Researcher: The target is a DUF2007 domain-containing protein from Youngiibacter, possibly just one domain of it, and the binder is a nanobody, numbered sequentially along its chain.

Target: MIMFWNKREVFVGASMNDFNRVMNDLAADGIYHTYKVVSNMEGRGRTGTFGVDPDLLRTYYVYVNRKDLEKALHLIGR

Starting binder: EVQLVESGGGVVQPGGSLRLSCVASRIISDPYLRAWYRQTPGNQRDWLATIYSDGDTDYADSVKGRFTVSRDNAKNTVYLQMNSLRPEDTALYYCRDFFYGYWGQGTLVTVSS

How does the starting design sit?

Modeller: Every structure and binding effect discussed here is a computational prediction, not a measurement. The binder's framework lies against a target helix, with Tyr37 and Trp47 on the target's Leu73. Its CDR loops cover a neighbouring strand, where binder Asp58 forms a salt bridge with target Arg8 and binder Phe99 makes a backbone hydrogen bond with target Val12. Each candidate is compared with the best design so far, the parent sequence.

Researcher: One candidate has Y52N and F98W. Tyr52 in CDR2 rests on the target's Glu9, and Phe98 in CDR3 on its Val10 and Leu73. Does this make a weaker binder?

Modeller: Yes, it is predicted to be weaker, and it has no reliable pose. Tryptophan may be too bulky between strand and helix, though the shortened residue 52 could also be responsible.

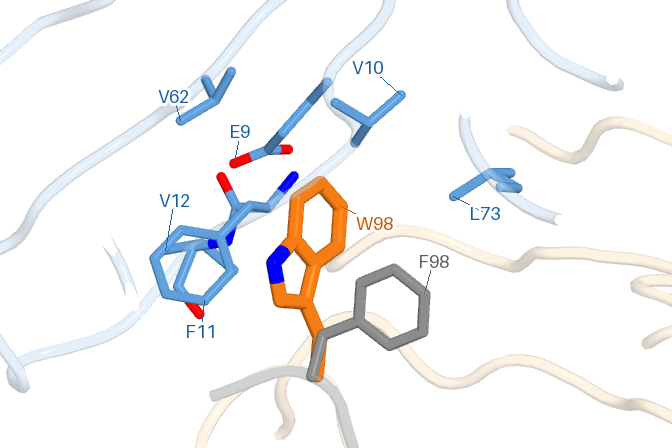
F98W laid onto the parent's pose near target Val10 and Leu73, with the old side chain gray, the new one orange and target residues blue. Each close-up shows one of several predicted models, with close polar atoms joined by dashes; some don't hold up in repeat predictions, and the text doesn't count them.

Researcher: Would D56Q with F99Q mature affinity? Asp56 in CDR2 grazes the target's Arg8, while Phe99 covers its Val12, Gly13 and Ala14.

Modeller: No, predicted affinity erodes, and the binding mode is uncertain. Polar glutamine is probably a poor cover for that nonpolar patch, and the pair also removes a negative charge near Arg8.

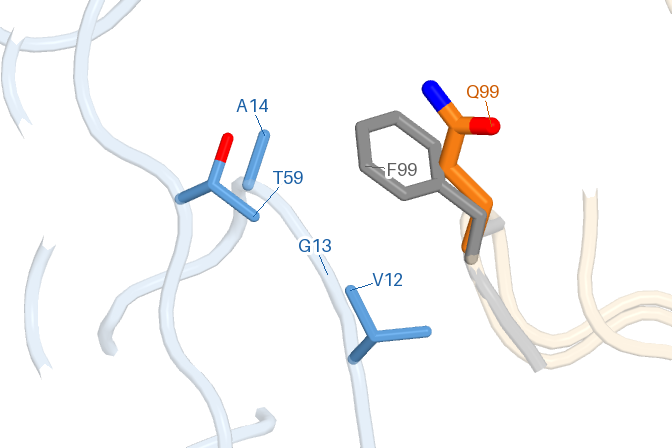
F99Q laid onto the parent's pose beside target Val12, Gly13 and Ala14.

Researcher: Briefly, how do F98W and F99Y change binding? Both replace rings lying along the target strand.

Modeller: They reduce modelled binding, with no dependable pose. Both losing candidates with Trp98 cast suspicion on its size, but neither isolates it.

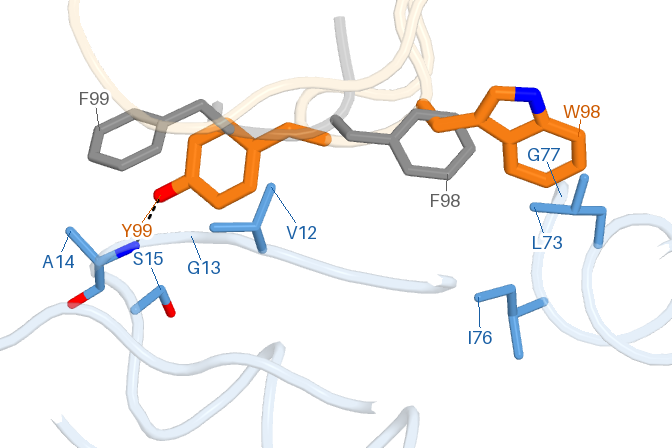
F99Y and F98W near target Val12, Ala14 and Leu73.

Researcher: Take P31G and T50I. Pro31 in CDR1 has no steady contact, and Thr50 in CDR2 just reaches the target's Leu73. How does this candidate compare?

Modeller: It is predicted to bind far more tightly and becomes the parent sequence. Ile50 packs against Leu73, and binder Leu33 gains contact with target Phe11. Replacing a hydroxyl with hydrocarbon plausibly suits the leucine. Gly31 makes no steady contact, but could contribute by freeing the loop.

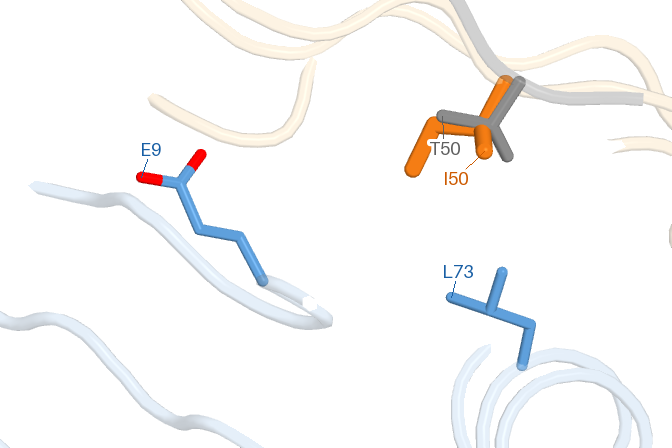
T50I with target Glu9 and Leu73.

Researcher: Do L33Q and S53T impair binding? Leu33 in CDR1 lies on the target's Glu9, Phe11 and Val12, and Ser53 in CDR2 brushes Glu9.

Modeller: No, predicted binding is about the same, so the parent stays. Gln33 hydrogen-bonds to the Glu9 backbone but leaves Phe11, and Thr53 has no steady contact. Binder Tyr52 loses Glu9, and Phe99 loses a backbone bond to target Ala14. Gains and losses may cancel.

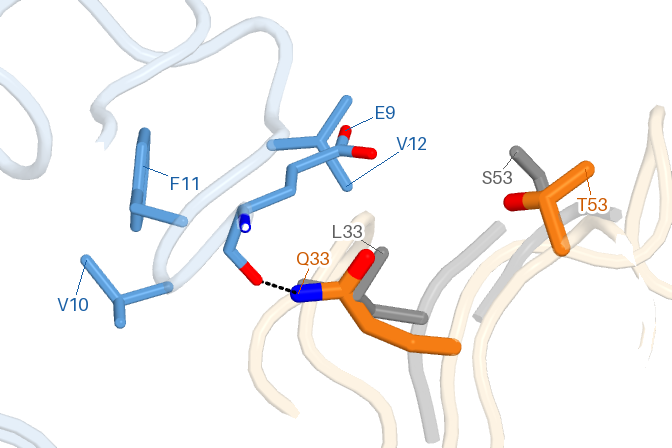
L33Q and S53T along target Glu9 to Val12.

Researcher: What would you expect from L33Y with R96I? Leu33 sits on that strand, and Arg96 in CDR3 hydrogen-bonds to the backbone of the target's Ile76.

Modeller: Much weaker binding is expected, and no pose is trustworthy. Tyrosine may crowd the strand, while isoleucine removes a positive charge near the helix end.

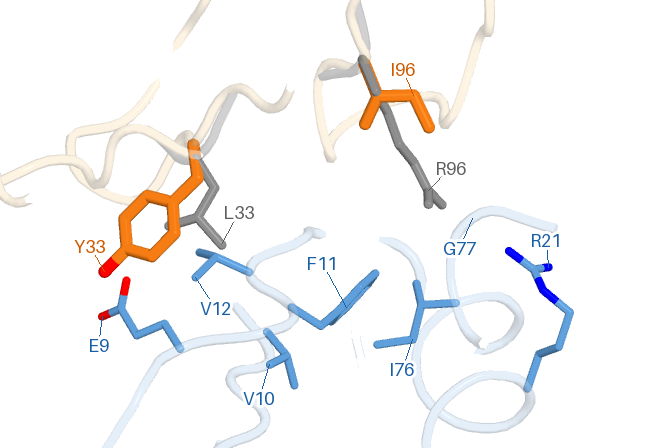
L33Y and R96I laid onto the parent's pose near target Val12 and Ile76.

Researcher: Is the binder weaker with Y52H and F98P? Tyr52 now contacts the target's Arg8 and Glu9, and Phe98 its Phe11 and Leu73.

Modeller: Yes, weaker in the prediction. His52 keeps only Arg8, Pro98 only skims Phe11 and Val12, and binder Trp47 loses target Leu69. Proline probably cannot span strand and helix as the phenyl ring does.

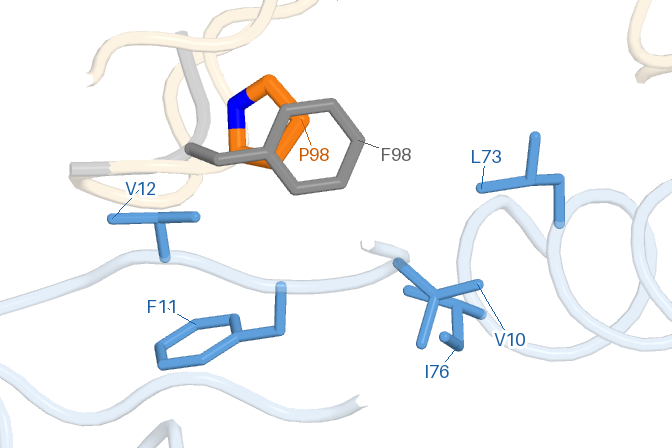
F98P among target Phe11, Val12 and Leu73.

Researcher: Would S53T with R96K count as affinity-maturing? Ser53 lightly touches the target's Glu9, and Arg96 bonds to its Ile76 backbone.

Modeller: Yes, computed affinity improves, and both mutations are carried forward. Thr53 still only brushes Glu9, Lys96 has no steady contact, and Phe99 stops packing on target Val12. The contacts do not explain the gain, but the arginine's hydrogen bond appears dispensable.

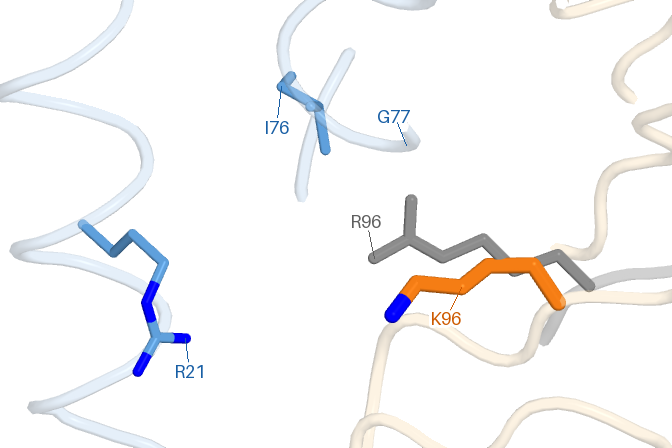
R96K near target Arg21, Ile76 and Gly77.

Researcher: What do F98L and Y100V do? Phe98 spans the target's Phe11 and Leu73, and Tyr100 in CDR3 grazes its Asp18.

Modeller: They sharply erode predicted binding. Leu98 makes only glancing contacts, Val100 makes no steady ones, and Phe99 loses its backbone bonds to target Val12 and Ala14. Binder Tyr32 also leaves Val12. The smaller side chains may no longer brace CDR3 against the strand.

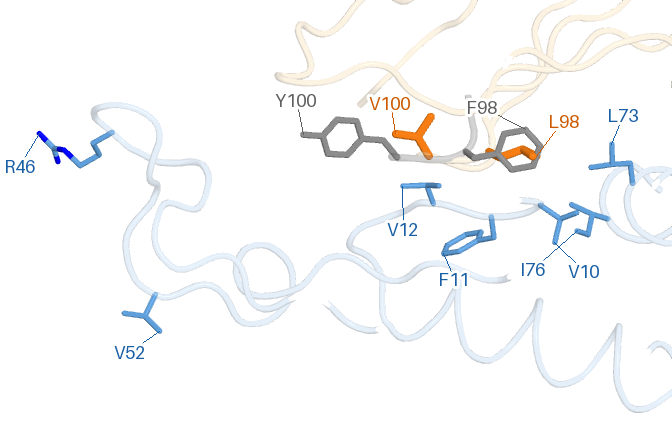
F98L and Y100V with target Phe11, Val12, Leu73 and Ile76.

Researcher: How does S29F with F98Y compare with the parent? Ser29 in CDR1 has no steady contact, and Phe98 sits on the target's Phe11 and Leu73.

Modeller: It binds more weakly in the model. Phe29 just reaches target Arg44, and Tyr98 touches strand and helix only loosely, although Phe99 regains Val12. The added hydroxyl may fit poorly in these nonpolar surroundings.

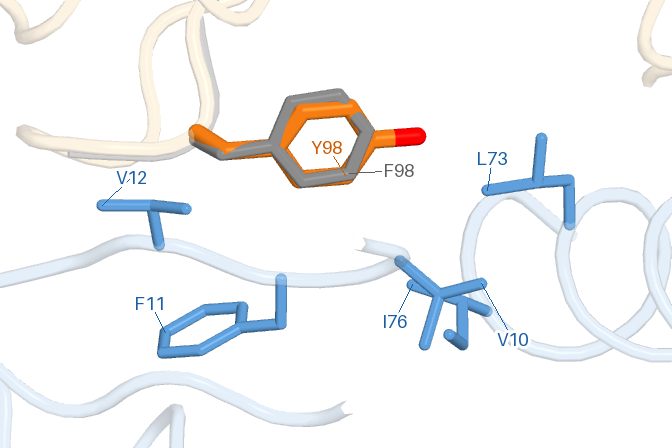
F98Y among target Phe11, Leu73 and Ile76.

Researcher: Do D30A and Y32E, both in CDR1, impair binding? Asp30 makes no steady contact, and Tyr32 leans on the target's Val12.

Modeller: No, modelled binding is essentially intact, and the parent is kept. Neither new residue holds a contact, so Tyr32's packing seems to add little.

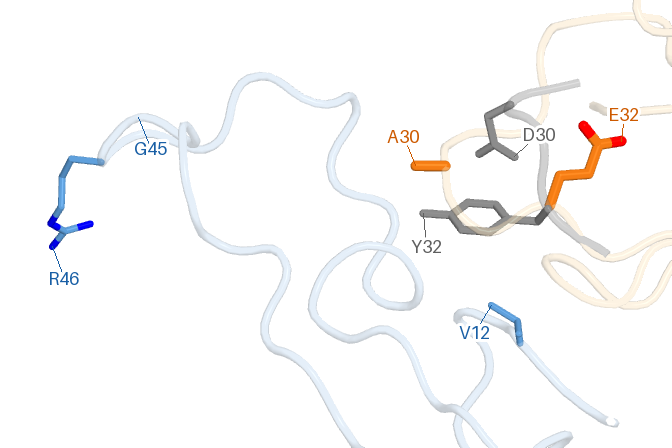
Y32E and D30A near target Val12, Gly45 and Arg46.

Researcher: What, if anything, should Y52D and Y100F do? Tyr52 rests on the target's Arg8 and Glu9, and Tyr100 brushes its Asp18.

Modeller: They are predicted to weaken binding greatly, leaving no convincing pose. Aspartate could be repelled by Glu9, though losing the Tyr100 hydroxyl may also matter.

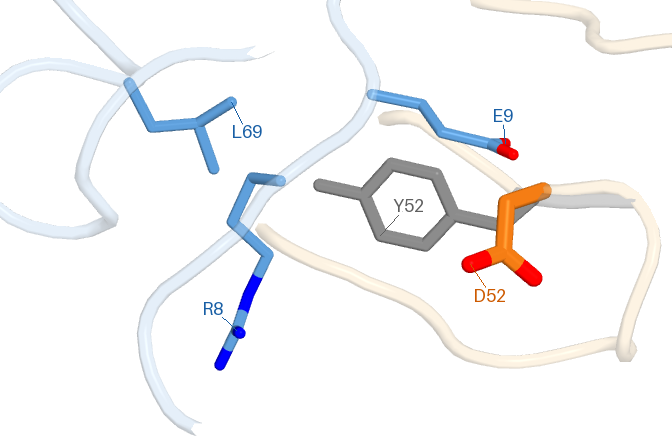
Y52D laid onto the parent's pose near target Arg8, Glu9 and Leu69.

Researcher: Do L33V and F99Y make a weaker binder? Leu33 covers the target from Glu9 to Val12. Phe99 lies on its Gly13 and Ala14, with backbone bonds to Val12 and Ala14.

Modeller: Yes, far weaker by prediction. Val33 retains only Val12. Tyr99 gains hydrogen bonds to target Asn40 and Thr59 but loses the Ala14 backbone bond. Valine may be too short to cover the strand.

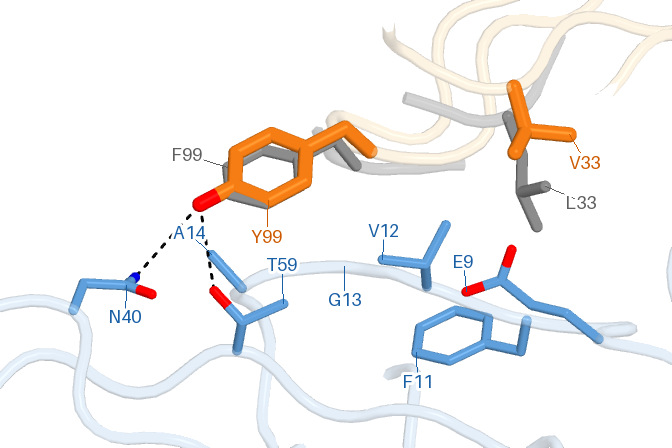
F99Y and L33V with target Val12, Ala14, Asn40 and Thr59.

Researcher: Would S29D with F99Y mature affinity? Ser29 has no steady partner, and Phe99 has those same strand contacts.

Modeller: No, predicted affinity stays about flat, and the parent remains. Asp29 stays clear of the target, while Tyr99 reproduces phenylalanine's packing and both backbone bonds. Tyrosine can therefore be tolerated, which points toward L33V in the previous loss.

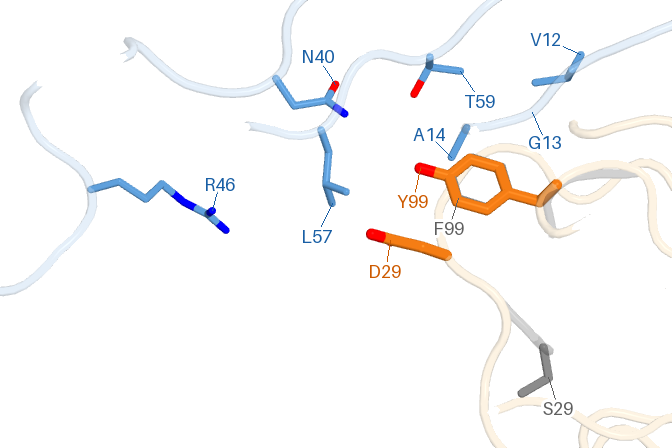
F99Y and S29D with target Val12, Gly13, Ala14 and Arg46.

Researcher: Briefly, how do L33Q and Y52Q change binding? Leu33 lies along the target's Glu9 to Val12, and Tyr52 against its Arg8 and Glu9.

Modeller: They boost computed binding, giving a new parent sequence. Gln33 hydrogen-bonds to the backbone of Glu9 and Val12 while packing on Phe11 and Val12, and Gln52 bonds to the Glu9 backbone too. The amides probably satisfy exposed backbone groups along the strand, outweighing the loss of Phe99's bond to Val12 and some Tyr32 and Trp47 packing. L33Q came in an even candidate earlier, so its context may matter.

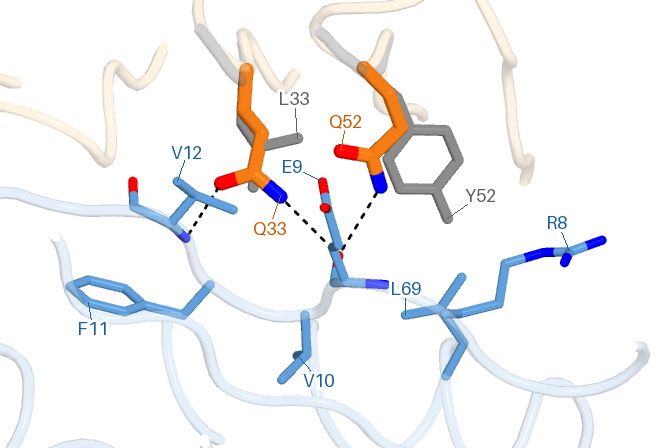
L33Q and Y52Q along target Arg8 to Val12.

Researcher: How does F99Y with G101A compare? Phe99 covers the target's Gly13 and Ala14, bonding to the Ala14 backbone, and Gly101 in CDR3 grazes its Asp18.

Modeller: It is predicted to bind more weakly. Yet Tyr99 adds packing on target Val12, Leu56 and Thr59 and bonds to Asn40 and Thr59, while Ala101 still grazes Asp18. The contacts do not account for the loss; perhaps the loop needs glycine's flexibility.

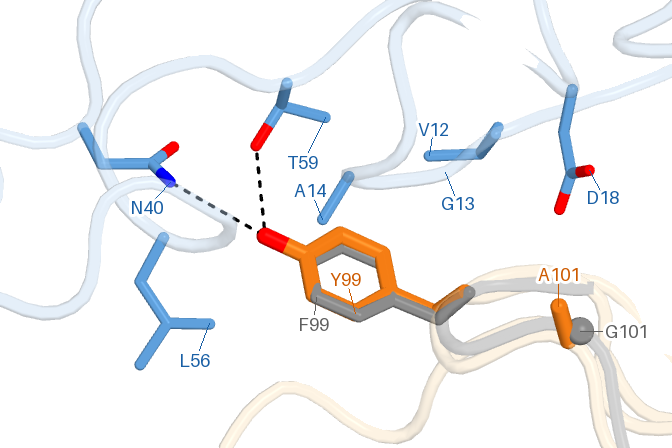
F99Y and G101A with target Ala14, Asp18, Asn40 and Thr59.

Researcher: Do Q52N and F99S impair binding? Gln52 bonds to the target's Glu9 backbone, and Phe99 sits over its Gly13 and Ala14.

Modeller: Yes, predicted binding is severely impaired. Asn52 touches Glu9 without the backbone bond, and Ser99 keeps only faint contacts. Binder Thr53 picks up Glu9 and Val12, but both replacements seem too short for their jobs.

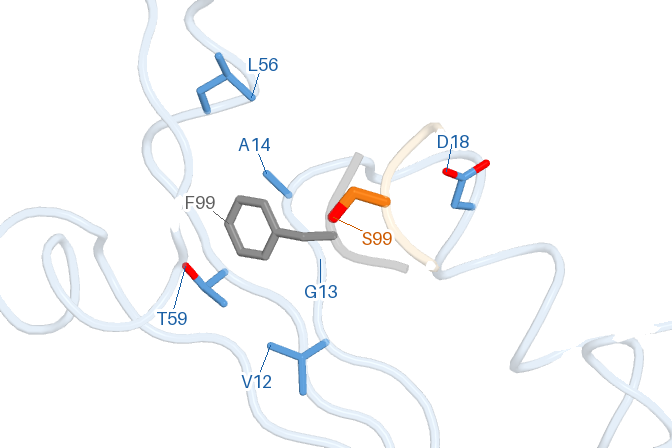
F99S near target Val12, Gly13, Ala14 and Asp18.

Researcher: What would you expect of Y59H and F99M? Tyr59 in CDR2 brushes the target's Glu70, and Phe99 covers its Gly13 and Ala14.

Modeller: Probably little change in binding, so the parent stands. His59 still brushes Glu70. Met99 keeps the packing and the Ala14 backbone bond, and reaches target Val12 and Leu56. This suggests that position 99 needs nonpolar bulk more than a ring.

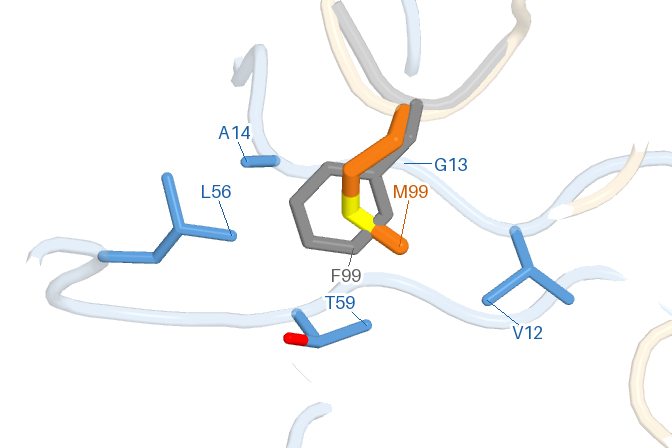
F99M with target Val12, Gly13, Ala14 and Leu56.

Researcher: Is the binder weaker with Q52R and G101D? Gln52 bonds to the target's Glu9 backbone, and Gly101 lies close to its Asp18.

Modeller: Yes, it is modelled as weaker, and in a different pose. Arg52 meets target Phe11 and the Val12 backbone, while Asp101 forms a salt bridge with target Arg8. Repulsion from Asp18 may disfavor the original arrangement, though either new charge could drive the shift.

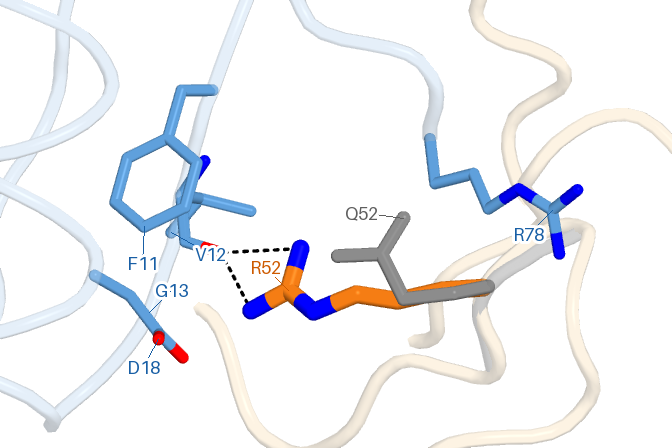
Q52R, with the old binder laid onto the new pose, near target Phe11, Val12 and Gly13.

Researcher: Which design is best overall?

Modeller: The one carrying P31G, L33Q, T50I, Y52Q, S53T and R96K. It has a confidently modelled interface and is predicted to bind far better than the start.

Final binder: EVQLVESGGGVVQPGGSLRLSCVASRIISDGYQRAWYRQTPGNQRDWLAIIQTDGDTDYADSVKGRFTVSRDNAKNTVYLQMNSLRPEDTALYYCKDFFYGYWGQGTLVTVSS

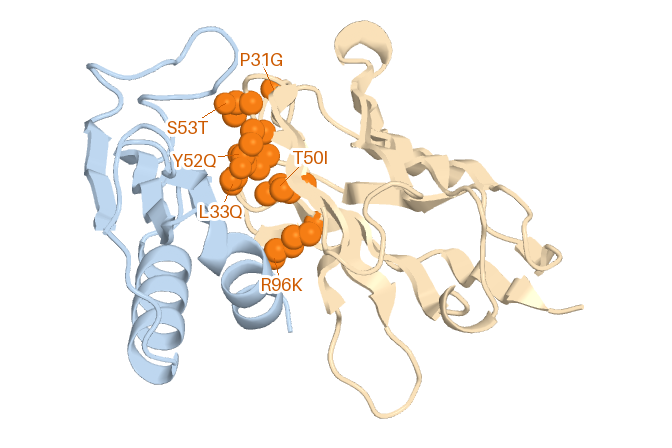
The whole final complex, with the target pale blue, the binder pale orange and side chains that differ from the start as orange spheres.

Researcher: What does this target want from a binder?

Modeller: The predictions favor nonpolar packing on its helix and hydrogen bonds along its strand. Binder Tyr37, Trp47, Ile50 and Phe98 surround target Leu73, and Phe98 also reaches Phe11 and Ile76. Every candidate replacing that phenylalanine fares worse. At the strand, glutamines at binder positions 33 and 52 together engage the backbone, while Asp58 pairs with target Arg8. Position 99 suits a large, mostly nonpolar side chain over target Gly13 and Ala14, with methionine and sometimes tyrosine matching phenylalanine. Lysine suits position 96, for unclear reasons.

The predictions discourage valine or tyrosine at 33, short or charged residues at 52, serine or glutamine at 99, and replacing Gly101. Since the mutations all come in pairs, these preferences for single positions remain inferences.